Replacements in a helical minibinder against MsrB

The binder covers a surface of the peptide methionine sulfoxide reductase MsrB from Pseudomonadota that is made mostly of loops, with a few strand residues among them. Aromatic side chains lie there alongside arginines and aspartates. Every structure and outcome here comes from prediction, and nothing has been measured.

Target sequence: MSNKISKTEAEWRAQLTPEQFAICREKGTERAFTGHYHDCHEPGIYRCVCCGKALFDSNTKFDSGSGWPSFWQPVQADNVATAEDRSFFMRRTEVVCADCGAHLGHVFDDGPKPTGLRYCINSASLRLDRTGKVDSPDGA

Starting binder sequence: DDEEEAAEVLRLAEAFIEEAERVKDALYEQGGDPGIMDLLLEVLRSYRRKLRRDPAHAREVREELEEMLRGFREYRRELAQ

Modelled complex:
């Protein structure tokens, strides 16, 4: 069952750092090359920092040169959702966590095979769950 | 001729990127928020990458860049005032 996780603004602010809140709940963008994961190569599962949903496997992470962590596929297609964003004279596709609506970043169609997609994701929206954790429900 | 048009559009994209980088640096130095320029640069670099990979995208990309450039010029004019 796909139930959305819903919390008040105050509950999110109590849970998240100011940077995490600004990125995830206010649709901010971290500065390029400043995020924790833009040059990270450690194995694991990148989870939504807000709700813990598995979003990206490190096996799909690649060096895009963009200054943000980049993935060519989520762990499962339904774990993220997309919406068109036309603000500020640009057209781009926003990517959000499917369970809690956290703003994650954007997806572009300039990525590598096999998908041709590049999910360009704010590090502040992610927490890397490294090898040795046993809480993953499907072992993805 | 897709390759010839792609070369023209690549030059447009690169000039746009250079100008956006200058605006970003100026905003940062003035204590403004350069984050929207970081995003604009990522969108522009995405179009550049698509054209470098496949010139057949040239007309689509030109249309998008020209629309974005009009909005960017208005934004710059407001900053300069």

The 81-residue starting binder lays helix 2 across this surface, with further contacts from helices 1 and 3. Each mutant is made from the baseline, the best design so far, and compared with it.

1. H to K at position 57. Binder H57, in helix 3, has no lasting contact with the target. The predicted reading is no real difference in affinity, and the baseline stands. K57 finds no partner either, which probably explains why the added charge goes unnoticed.

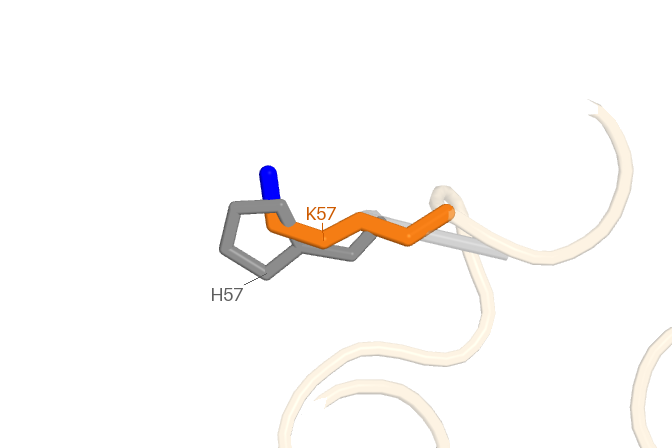
H to K at binder position 57, with no target residue near enough to draw; close-ups show the old side chain in gray, the new one in orange and target residues in blue. The close-ups each come from a single predicted structure, whose polar contacts are dashed; some don't hold up in repeat predictions, and the text doesn't count them.

2. E to D at position 42. Binder E42, in helix 2, lies against target S66 and W68 and forms a salt bridge with R118. Following the replacement, the modelled complex shows improved binding, and the mutant becomes the baseline. D42 gives up S66 but keeps W68 and the salt bridge. Binder I36 now reaches target F89, and binder L39 reaches target T29 and W68. Aspartate carries the same charge on a side chain one carbon shorter, which may let the helix settle closer.

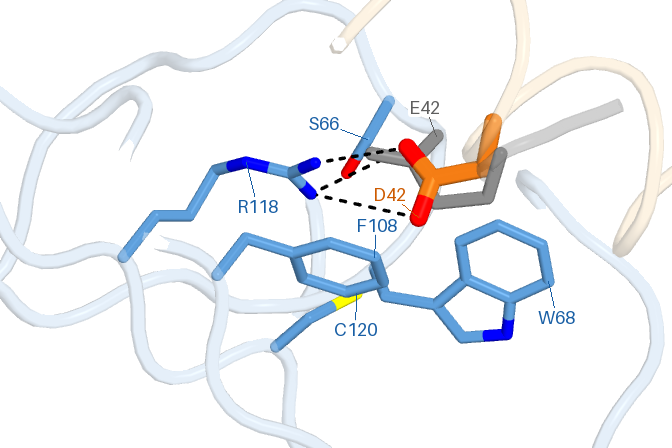
E to D at binder position 42, with target S66, W68, F108, R118 and C120.

3. L to F at position 39 and S to V at position 46, both in helix 2. Binder L39 rests on target T29, W68 and M90, while binder S46 hydrogen-bonds to target D110. The mutant is predicted to bind far worse and is dropped. F39 keeps the same neighbours, and V46 touches target F108 and D110 but has no hydroxyl to offer. Binder K50 also loses its packing against target D109, and binder R53 its hydrogen bond to the D110 backbone. Disruption around these aspartates is a plausible cause, though the larger ring at 39 may share the blame.

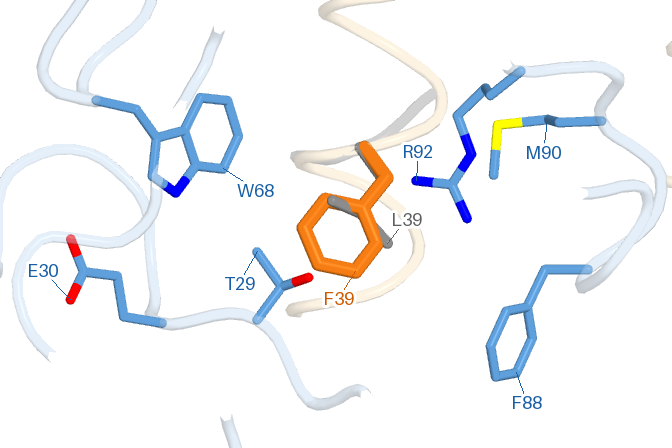
L to F at binder position 39, with target T29, E30, W68, F88, M90 and R92.

4. R to A at position 70. Binder R70, in helix 3, makes no steady contact with the target. Taken on its own, the replacement appears binding-neutral in the prediction, so the baseline is unchanged. A70 is also out of contact, and the long charged side chain seems dispensable for this interface.

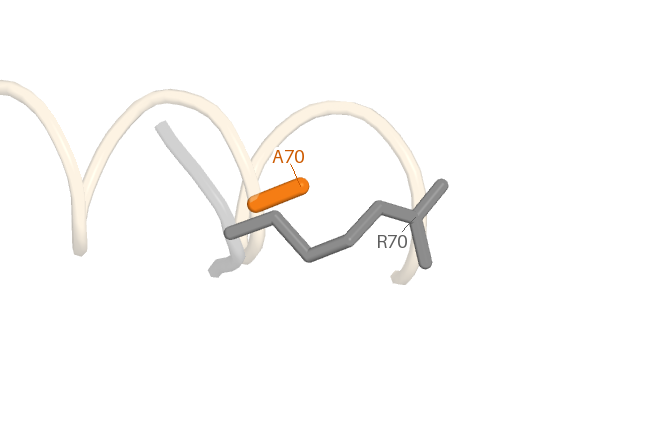
R to A at binder position 70, with no target residue near enough to draw.

5. D to L at position 38 and M to V at position 68. Binder D38, in helix 2, pairs with target R31 and sits against A32 and W68; binder M68, in helix 3, touches target M90. The predicted interaction suffers greatly, and neither replacement is kept. L38 only grazes target A32 and W68, while V68 contacts target F89 instead of M90. Leucine cannot form the salt bridge, a likely cost, but the two effects are not separated.

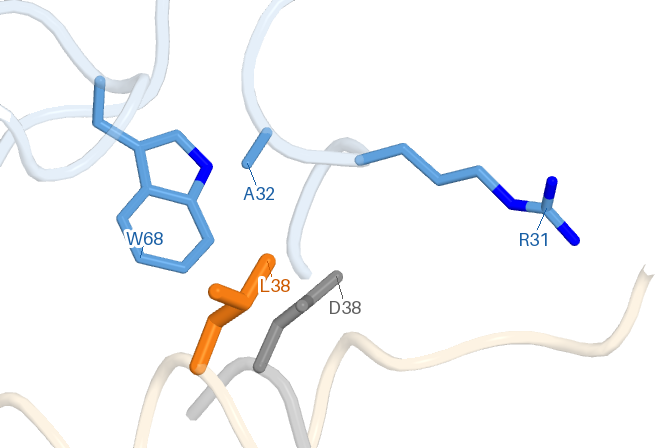
D to L at binder position 38, with target R31, A32 and W68.

6. E to A at position 8 and V to E at position 43. Binder E8, in helix 1, has no regular target partner, while binder V43, in helix 2, nestles against target M90, R92 and F108. Per the model, the pair probably lowers affinity, and the baseline stays. A8 remains out of contact. E43 still touches target M90 and R92, but loses F108 and makes no salt bridge with the arginine. An unpaired carboxylate in partly nonpolar surroundings is the likelier cause, although it is not tested alone.

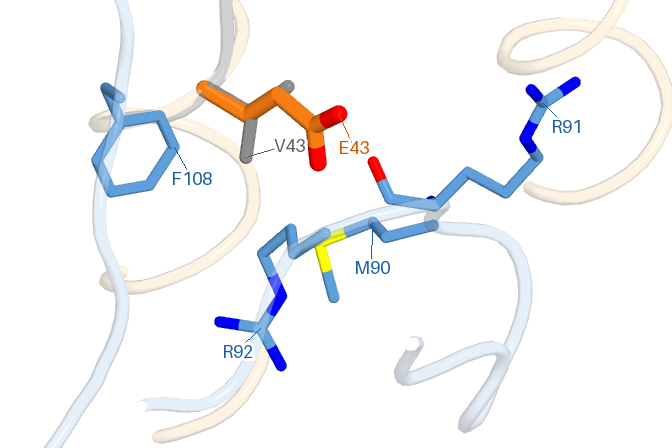
V to E at binder position 43, with target M90, R91, R92 and F108.

7. D to R at position 42 and G to H at position 71. Binder D42 contacts target W68 and pairs with R118; binder G71, in helix 3, just brushes target F89. The prediction reads as a large loss in affinity, and the mutant is set aside. It has no reliable bound position, so its contacts cannot be described. Arginine could repel target R118 and histidine could crowd F89, but both explanations are conjecture.

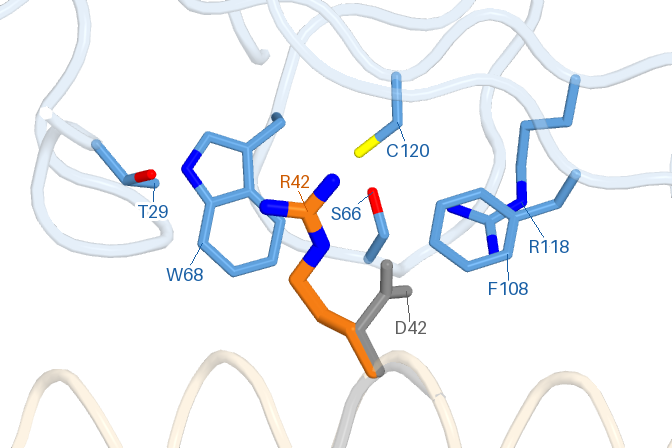
D to R at binder position 42, with the mutant laid onto the baseline's pose beside target T29, S66, W68, F108, R118 and C120.

8. G to A at position 35. Binder G35, in helix 2, is in marginal contact with target R31. After the replacement, the complex shows essentially unchanged predicted binding, and the baseline holds. A35 has no steady partner, and binder P34 no longer leans on target R31. These light contacts apparently contribute little.

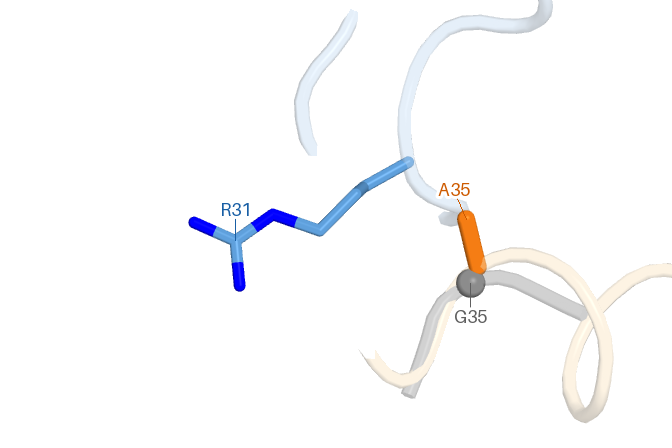
G to A at binder position 35, with target R31.

9. K to N at position 50. Binder K50, in helix 2, lies against target D109 and forms a salt bridge with it. The mutant shows no clear gain or loss in computed binding and is not carried forward. N50 hydrogen-bonds to target D109 and touches D110. A neutral polar side chain seems to serve about as well as a positive one here.

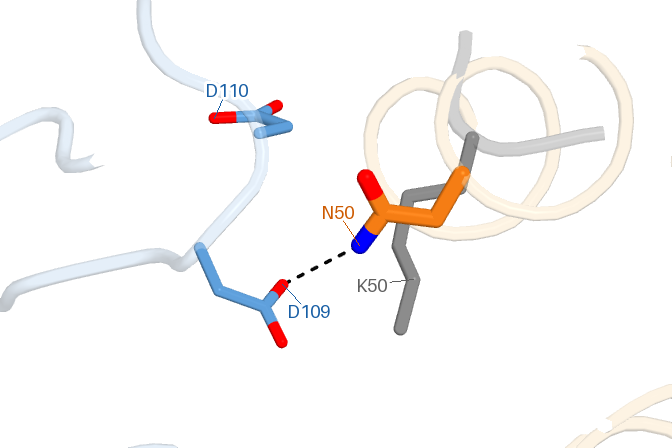
K to N at binder position 50, with target D109 and D110.

10. E to K at position 64. Binder E64, in helix 3, forms a salt bridge with target R91. On its own, the replacement appears to disfavor binding strongly in the model, and it is discarded. K64 puts a positive charge close to target R91. Turning an attraction into a repulsion probably accounts for the size of the loss.

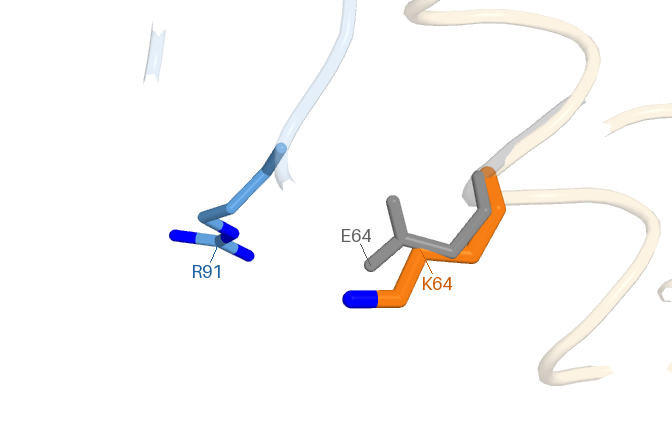
E to K at binder position 64, with target R91.

11. Y to E at position 28 and K to Q at position 50. Binder Y28, in helix 1, skims target R31, and binder K50 has its salt bridge with target D109. The predicted interaction benefits, and both replacements enter the baseline. E28 forms a salt bridge with target R31, while Q50 only lightly touches target D109 and D110. Binder D38 gains a hydrogen bond to the target A32 backbone and binder L39 reaches target F88, although binder K24 now lies near the like-charged R31. The new salt bridge is a reasonable explanation, but neither replacement is tested alone.

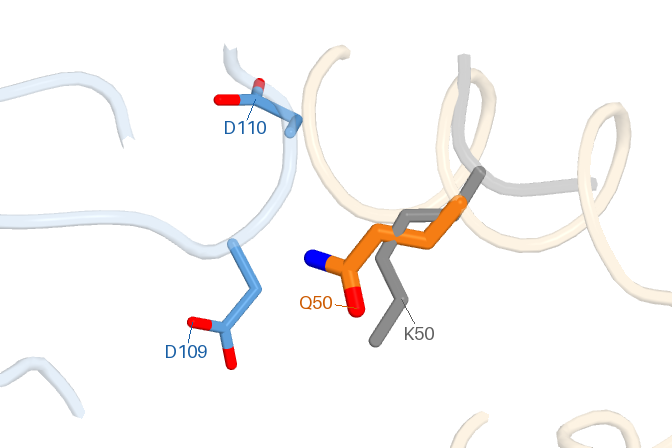
K to Q at binder position 50, with target D109 and D110.

12. R to D at position 49. Binder R49, in helix 2, rests on target D110 and pairs with its charge, despite lying near target R118. According to the model, the replacement probably lowers affinity sharply, so R49 stays. D49 sets one carboxylate beside another at target D110. Binder R53 loses its hydrogen bond to the target G111 backbone, and binder L39 loses target F88. The pairing with D110 seems to matter more than any relief from repulsion by R118.

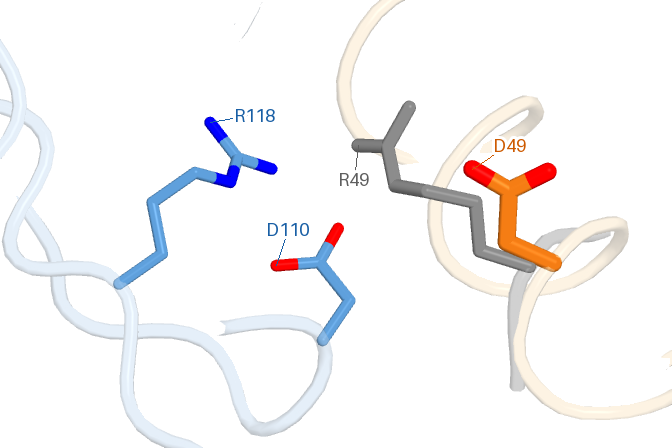
R to D at binder position 49, with target D110 and R118.

13. D to L at position 42. Binder D42 sits against target W68 and holds the salt bridge to R118. The computed reading is a large loss in affinity, and the baseline is retained. L42 makes no lasting contact, and binder D38 loses its salt bridge to target R31 and both its packing and its hydrogen bond at A32. Leucine is close to aspartate in shape, so the missing charge is the likely cause. The loss at D38 suggests that D42 helps position this whole stretch of helix.

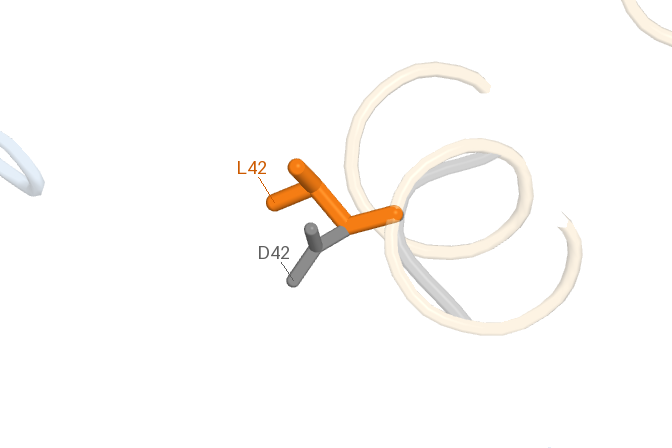
D to L at binder position 42, with the baseline binder laid onto the mutant's pose and no target residue near enough to draw.

14. L to E at position 39. Binder L39 now touches target T29, W68, F88 and M90. Following this replacement, the complex shows improved predicted binding, and the mutant becomes the baseline. E39 stays against target T29, hydrogen-bonds to it and forms a salt bridge with R92. The other leucine contacts go, as does the packing of binder S46 against target D110. The site looks hydrophobic from the leucine's neighbours, yet satisfying the threonine and arginine apparently outweighs that packing.

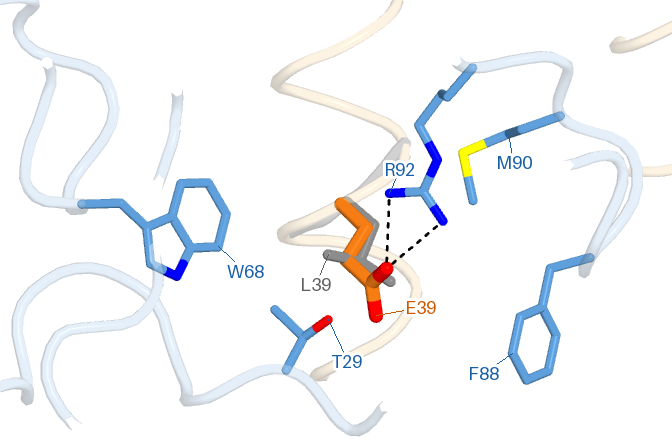
L to E at binder position 39, with target T29, W68, F88, M90 and R92.

15. Y to E at position 47. Binder Y47, in helix 2, has only a glancing contact with target R91. The mutant is expected to bind about as well as the baseline and is not adopted. E47 has no steady contact. An acid in the general vicinity of an arginine seems to add little unless the two actually pair.

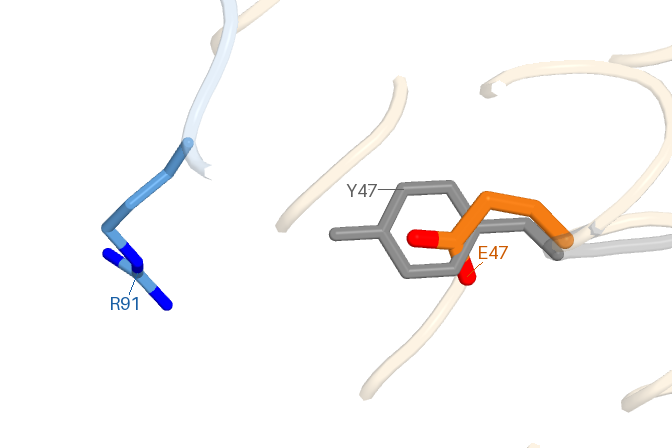
Y to E at binder position 47, with target R91.

16. I to W at position 36 and R to S at position 49. Binder I36, in helix 2, lies on target F88, and binder R49 pairs with target D110. Taken together, the replacements appear to disfavor binding in the prediction, and the baseline remains. W36 spans target F88 and F89, while S49 scarcely reaches D110. The lost salt bridge may outweigh the added aromatic contact, which would agree with mutant 12, but the tryptophan's own effect is unknown.

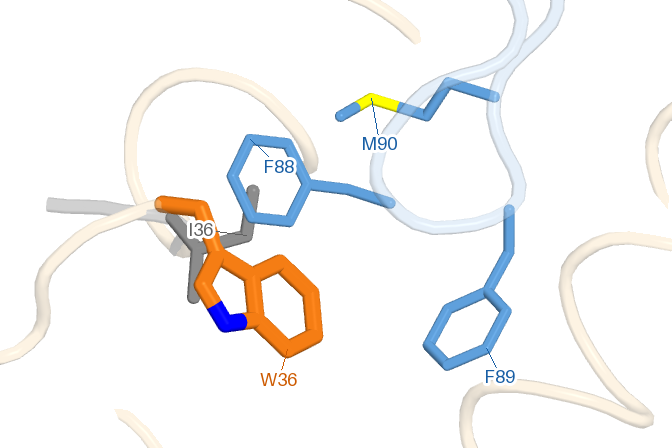
I to W at binder position 36, with target F88, F89 and M90.

17. E to Y at position 39 and D to T at position 42. Binder E39 engages target T29 and R92, and binder D42 engages target W68 and R118. The modelled interaction suffers heavily, and the mutant is dropped. Y39 lies against target T29, F88 and M90, and T42 against target W68 and F108, but both salt bridges are gone. Target R31 also loses binder E28 and D38 as partners, pairing with binder D33 instead. The added packing probably cannot make up for the lost charge pairs, though the share of each replacement is unclear.

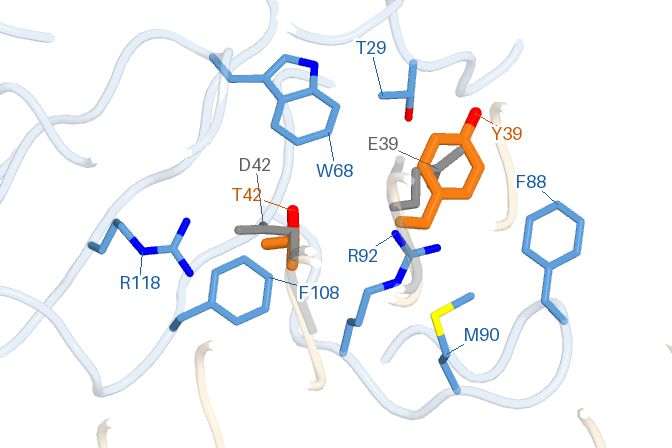
E to Y at binder position 39 and D to T at position 42, with target T29, W68, F88, M90, R92, F108 and R118.

18. E to R at position 39 and F to L at position 72. Binder E39 hydrogen-bonds to target T29 and pairs with R92; binder F72, in helix 3, rests against target F89. Per the model, the pair probably lowers affinity, and the baseline is kept. R39 touches target T29 and W68 and hydrogen-bonds to N122, but brings its positive charge close to R92. L72 still meets target F89, and binder D38 gains packing against target R31. The charge reversal is the likelier cause, although the smaller side chain at 72 may contribute.

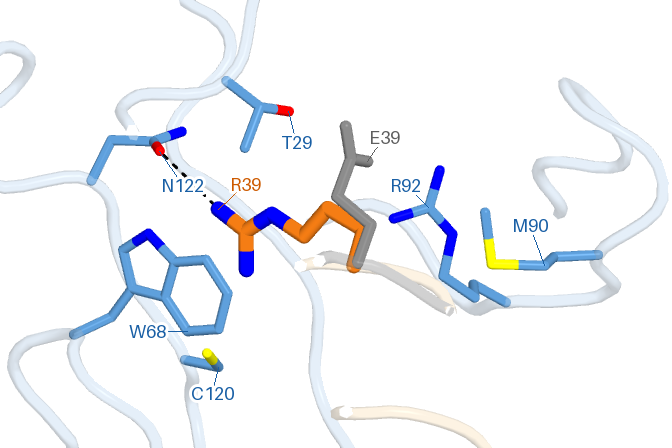
E to R at binder position 39, with target T29, W68, M90, R92, C120 and N122.

The best design overall is mutant 14, which is predicted to bind far better than the start, with a confidently modelled interface. It carries Y to E at position 28, L to E at position 39, E to D at position 42 and K to Q at position 50.

Final binder sequence: DDEEEAAEVLRLAEAFIEEAERVKDALEEQGGDPGIMDELLDVLRSYRRQLRRDPAHAREVREELEEMLRGFREYRRELAQ

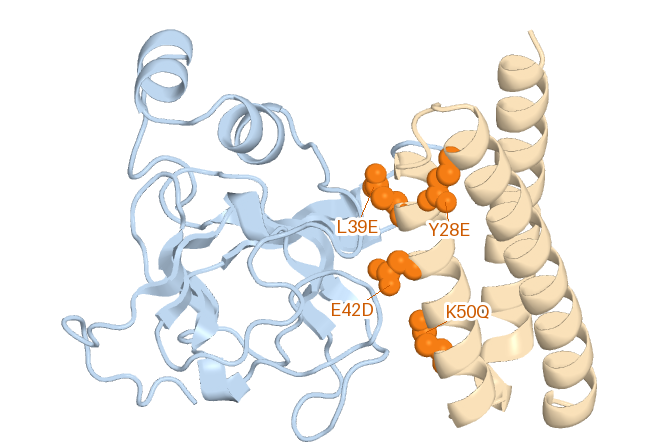
The whole final complex, with the target in pale blue, the binder in pale orange and the side chains that differ from the start as orange spheres.

The predictions favor a binder that meets this target's arginines with well-placed acids. The clearest cases are a short aspartate at binder position 42 for target R118, a glutamate at 39 for target R92 and T29, and a glutamate at 64 for target R91. Binder E28 and D38 both pair with target R31, although the evidence for them comes from double mutants. At target D110 the preference reverses: arginine is favored at binder position 49, supported by hydrogen bonds from binder S46 and R53. Binder position 50 tolerates a neutral amide.

Nonpolar side chains cover the rest of the modelled site, with binder V43 against target M90 and F108, and binder I36, L40, F72 and Y75 along target F88 to M90. The replacements tried at binder positions 35, 47, 57 and 70 make little predicted difference. The predictions argue against reversing the charge at binder position 49 or 64, against trading the paired acids for hydrophobic packing and, less firmly, against an acid at 43 or a base at 39.